The starting design was a 120-residue nanobody that sat against a thioredoxin from Bacillota mainly through its CDR2 and CDR3 loops. All structures were computed, and every verdict on binding was a prediction from a modelled interface, not a measurement.

Target: MSDKITYLTDENFESVLSGAKAAVVDFYADWCGPCMSMVSLYDQLAEEYDGKVVFCKVNTDEQKRLAIKNKVMSIPCFMFYKDGSMAERHDGTMSEVDFKKKLDAIL

Starting nanobody: DVQLVESGGGLVQPGGSLRLSCAASGDIFGIQAMGWYRQAPGKQRELVATITSDGYTNYADSVKGRFTISRDNAKNTVYLQMNSLRPEDTAVYYCNAEKLISSIFAKPYWGQGTLVTVSS

With each chain numbered sequentially, nanobody Q32, A33, T52, E98, L100 and A106 surrounded the target's exposed W31. Nanobody Y56 lay along the target helix bearing G33, M36 and S37. In CDR3, I104 rested against target residues 72–75, and F105 against T60, K64, A67 and I68. Every replacement below was made in the nanobody, starting from the best design so far, the working design.

Round 1 combined T52I, S103I, F105E and A106Y, and was predicted to impair binding severely. No reliable pose emerged. Glutamate plausibly suited F105's partly nonpolar site poorly, and isoleucine could not reproduce S103's hydrogen bond to the target M73 backbone.

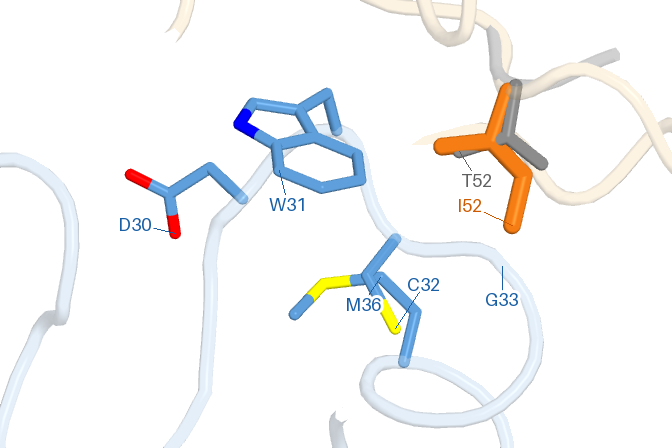
T52I overlaid on the earlier pose near target D30, W31 and G33, with the old side chain gray, the new one orange and target residues blue. Dashes in these pictures mark polar contacts in a single prediction; the text counts only contacts that most of the models share.

In round 2, Y56F, N58F and E98Y improved the modelled interface and were carried forward. F56 kept the tyrosine's helix contacts, while F58 reached nonpolar target M36 and V39, where asparagine had made no lasting contact. Y98 touched target D30 and W31 and removed a negative charge near target D61. Framework Y37 also gained a hydrogen bond to D30. Added nonpolar contact and reduced repulsion may both have helped.

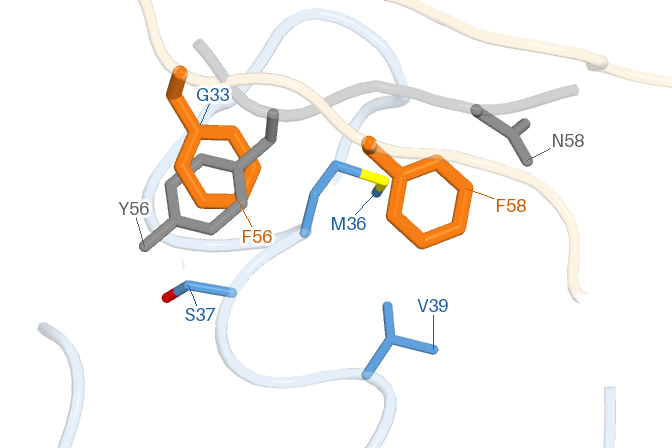
Y56F and N58F beside target G33, M36, S37 and V39.

Round 3, S103T with F105Y, was inferior by the score. T103 preserved the hydrogen bond to target M73. Y105 gained one to the target K64 backbone but lost A67 and I68, suggesting that a polar contact was a poor exchange for nonpolar packing.

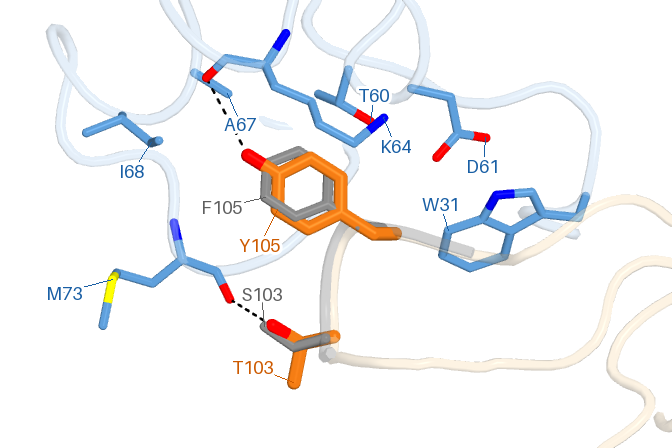
F105Y and S103T with target K64, A67, I68 and M73.

F56Q and L100T, in round 4, were predicted to diminish binding. T100 still touched target W31, but Q56 held only G33, losing M36 and S37. A flexible amide probably covered this helix less well than a flat ring.

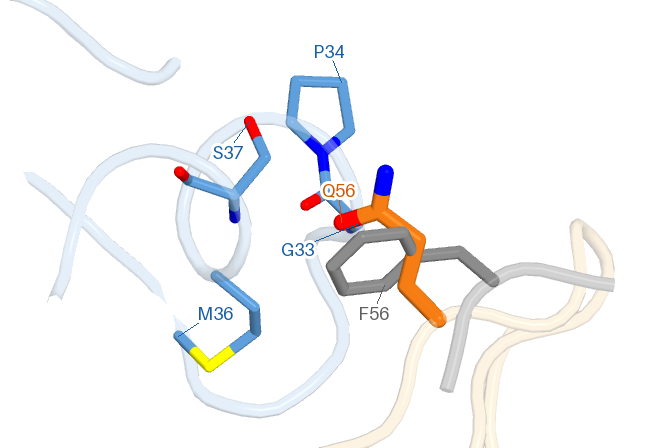
F56Q beside target G33, M36 and S37.

Round 5 introduced T50I and D54S in CDR2, which were predicted to boost binding and joined the working design. T50 had only grazed target D30, whereas the larger I50 packed against it. Position 54 made no stable contact before or after, so fuller packing at 50 was the more visible, though unproven, explanation.

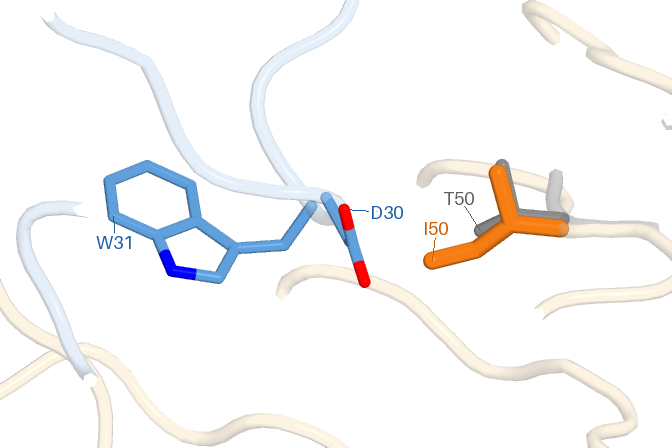
T50I near target D30 and W31.

With Y98F, S103L, F105R and A106V in round 6, the modelled interface deteriorated sharply. The complex could not be placed with confidence. Leucine lacked the hydroxyl that bonded to target M73, and arginine would have brought positive charge to the site beside target K64.

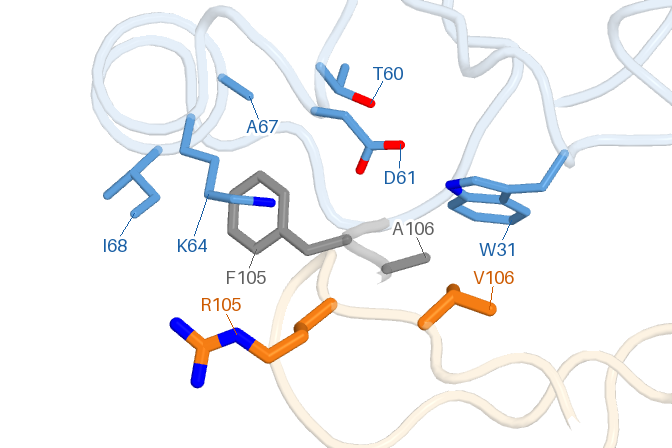
F105R and A106V with target W31, D61, K64 and I68.

Round 7 paired F58N with Y98R and was far inferior by the score. R98 stayed on target W31 and formed a salt bridge with target D61. However, N58 lost target V39, and framework Y37 and L47 both lost target D30. The new ion pair apparently could not offset those losses.

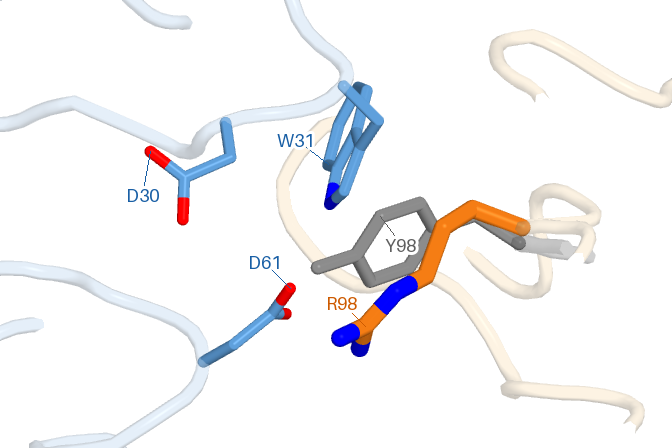
Y98R among target D30, W31 and D61.

L100F, F105V and A106G, in round 8, were predicted to weaken binding greatly, and gave no dependable pose. Valine may have been too short to span F105's site from target T60 to I68, while glycine could have loosened the backbone that bonded to target D61.

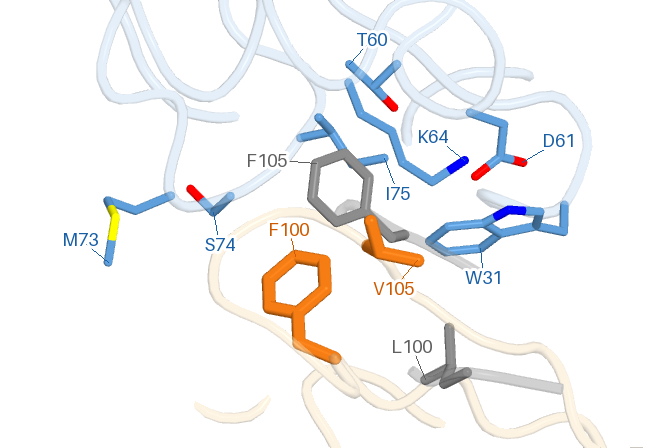
F105V and L100F with target W31, T60, K64 and M73.

In round 9, F58L and S103H made the modelled interface much worse. L58 kept target M36 but not V39, and nanobody L47 lost target D30. H103 merely brushed target W31, M73 and I75, without serine's hydrogen bond, perhaps because the ring was too bulky to approach the backbone correctly.

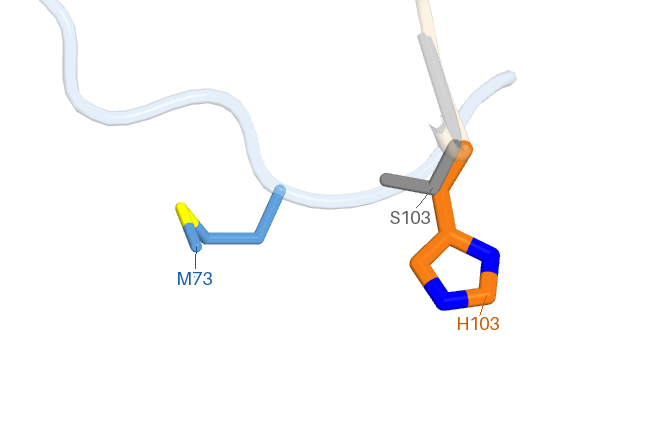
S103H beside target M73.

Round 10 brought F58A, Y98P, L100W and A106Y, and predicted binding fell steeply. Without a trustworthy pose, the cause remained uncertain. The set removed two contacting rings and added bulk at two positions already adjoining target W31.

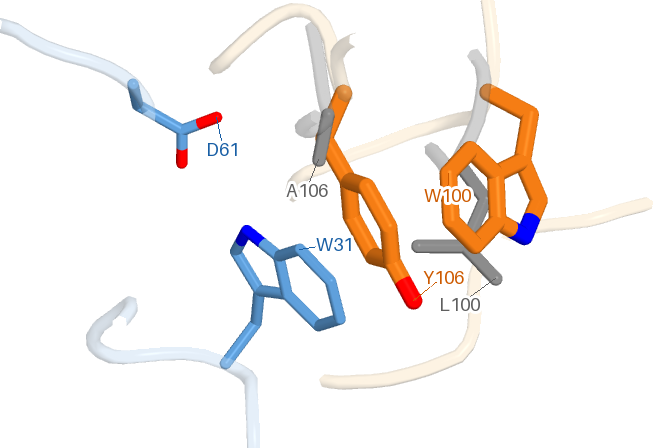
A106Y and L100W overlaid on the earlier pose near target W31 and D61.

Round 11, with I50L, T52A and L100N, was also far inferior by the score and yielded no credible pose. Position 50 changed shape beside target D30, position 52 shrank, and position 100 became polar, which together may have eroded the packing around target W31.

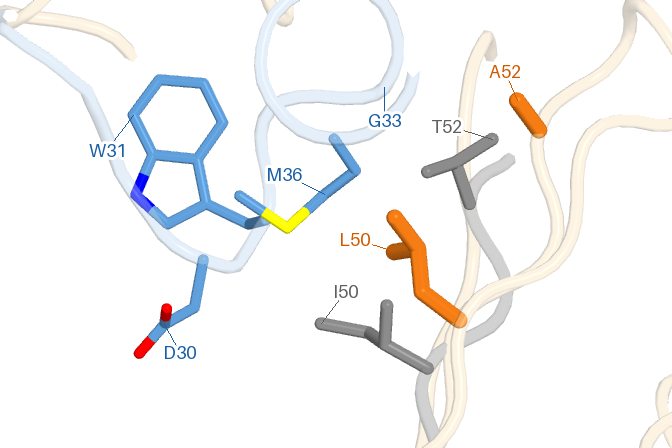
I50L and T52A near target D30, W31 and G33.

I50V and F58L, in round 12, were predicted to impair binding strongly. L58 retained both target M36 and V39 this time, while V50 shifted from target D30 to M36. Nanobody L47 lost D30, although Y98 gained it and T52 gained M36. These rearrangements did not readily explain so large a decline.

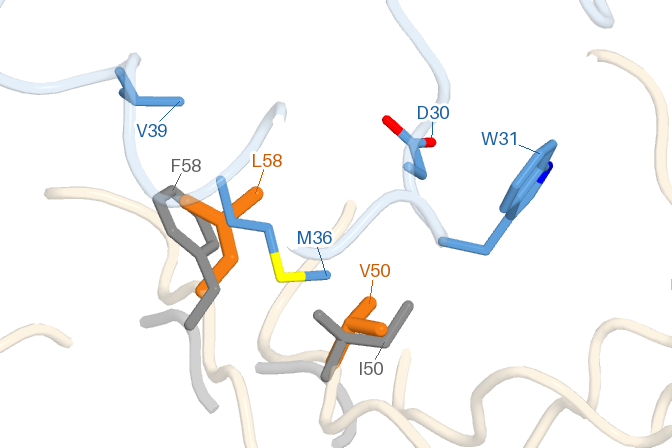
F58L and I50V with target D30, W31, M36 and V39.

Under I50K and S103L in round 13, the modelled interface deteriorated markedly. K50 lay against target D30 without forming a salt bridge, and nanobody Y37 and L47 lost that residue. F58 lost target V39, and L103 could not hydrogen-bond to target M73. Lysine may have disturbed the existing arrangement around D30.

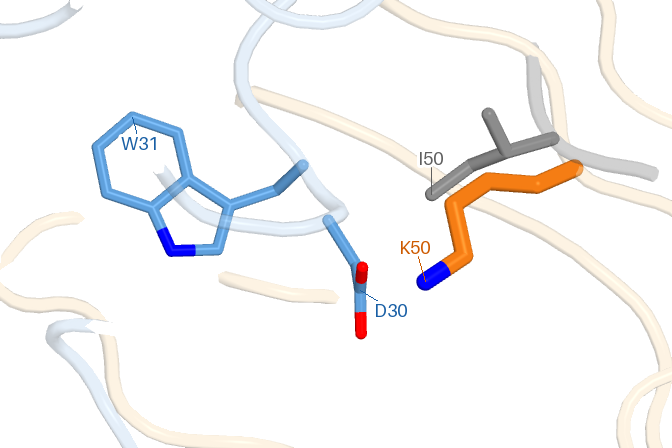
I50K next to target D30 and W31.

Round 14 tested F56Y, I104M and A106L, which were predicted to diminish binding substantially. No pose was well supported. Tyrosine had made the same contacts as phenylalanine at 56 earlier, so suspicion fell more on the flexible methionine against target residues 72–75 and the larger leucine beside target W31.

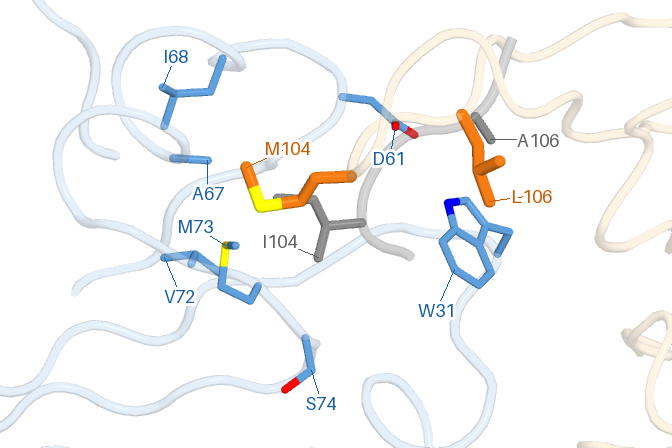
I104M and A106L with target W31, D61, V72 and M73.

T52R and Y98K left round 15 far inferior by the score. R52, like threonine, only skimmed target W31 and G33, and K98 touched W31 without pairing with target D61. Nanobody A33 lost W31, and F56 lost target M36 and S37. The two long, charged side chains seemed to unsettle neighbouring packing.

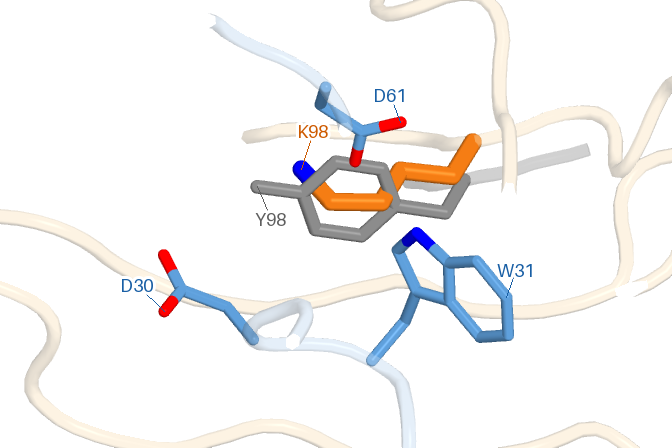
Y98K near target D30, W31 and D61.

Round 16 combined F29S, Q32Y, T52I and S102T, which were predicted to improve binding and were retained. Y32 and I52 turned glancing contacts with target W31 into packing, as suited an aromatic and a branched nonpolar side chain beside an indole. T102 grazed W31 and S29 made no steady contact, while nanobody A33 lost W31 and I50 lost target D30. The return of T52I suggested that it had not by itself caused the decline in round 1.

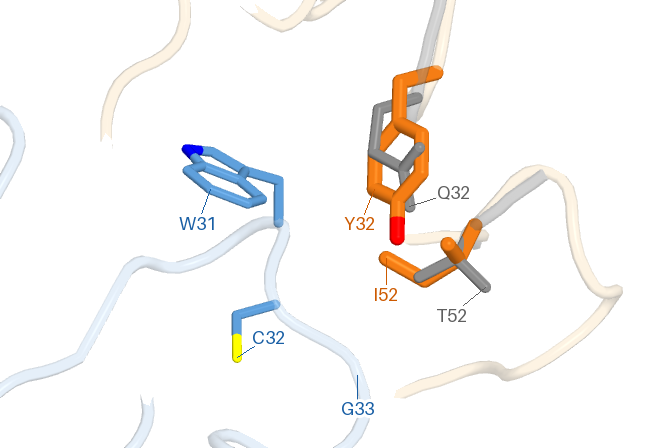
T52I and Q32Y around target W31, C32 and G33.

In round 17, L100K, I104R and F105H caused a large deterioration of the modelled interface, leaving no reliable pose. All three exchanged hydrophobic side chains for charged or polar ones, probably a poor match for target W31, V72, M73 and I68.

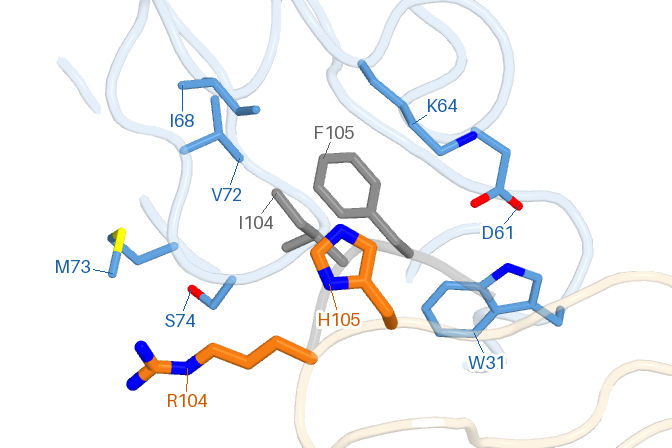
I104R and F105H overlaid on the earlier pose near target K64, I68, V72 and M73.

Y32A, F56Y, Y98D and F105L, in round 18, were predicted to impair binding heavily, and the pose was again unresolved. Two rings were stripped from target W31 and another from the K64 helix, while aspartate would have restored negative charge near target D61.

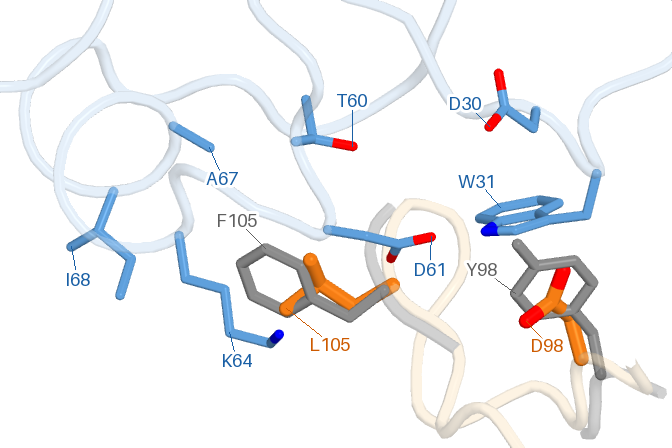
F105L and Y98D with target D30, W31, D61 and I68.

Round 19, comprising F56Q, Y98V and I104F, was much inferior by the score. V98 still touched target W31, but Q56 left the helix and nanobody I52 lost W31. F104 kept target residues 72–75, yet the backbone hydrogen bonds from 104 to target T60 and from A106 to target D61 vanished. The larger ring may have displaced CDR3.

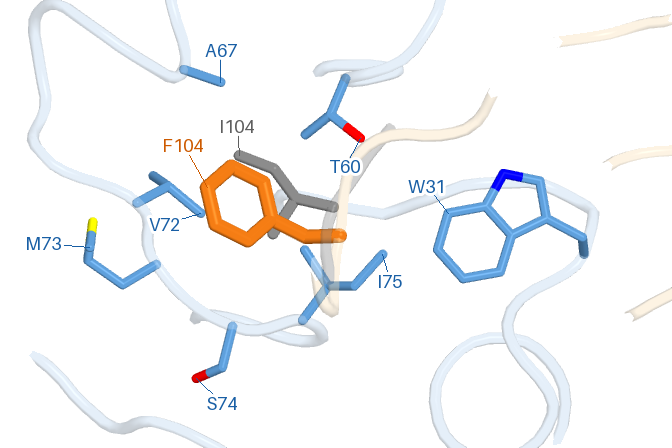
I104F among target T60, V72, M73, S74 and I75.

The best design overall was that of round 16, carrying F29S, Q32Y, T50I, T52I, D54S, Y56F, N58F, E98Y and S102T. It was far superior to the start by the score, with a confidently predicted interface.

Final nanobody: DVQLVESGGGLVQPGGSLRLSCAASGDISGIYAMGWYRQAPGKQRELVAIIISSGFTFYADSVKGRFTISRDNAKNTVYLQMNSLRPEDTAVYYCNAYKLITSIFAKPYWGQGTLVTVSS

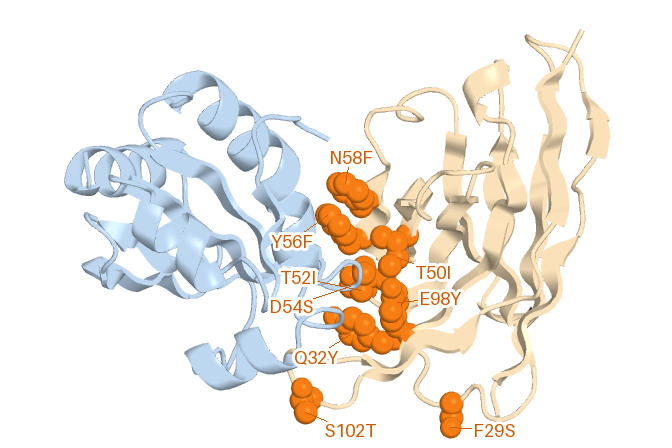
The whole final complex, with the target pale blue, the nanobody pale orange and side chains differing from the start as orange spheres.

The predictions favored enclosing target W31 with aromatic and aliphatic side chains, here nanobody Y32, I50, I52, Y98, L100 and A106. They favored phenylalanines at 56 and 58 along the target helix from G33 to V39, with framework Y37 and L47 holding target D30. In CDR3, they favored a small hydroxyl side chain at 103 for the target M73 backbone, isoleucine at 104, phenylalanine at 105 reaching target A67 and I68, and alanine at 106, with the backbone bonds to target T60 and D61 intact. Because replacements always came in groups, these preferences remained inferences. On that evidence, the changes to avoid were charges at nanobody 50, 52, 98, 100, 104 or 105, loss of the rings at 56, 58 or 105, and extra bulk at 103, 104 or 106.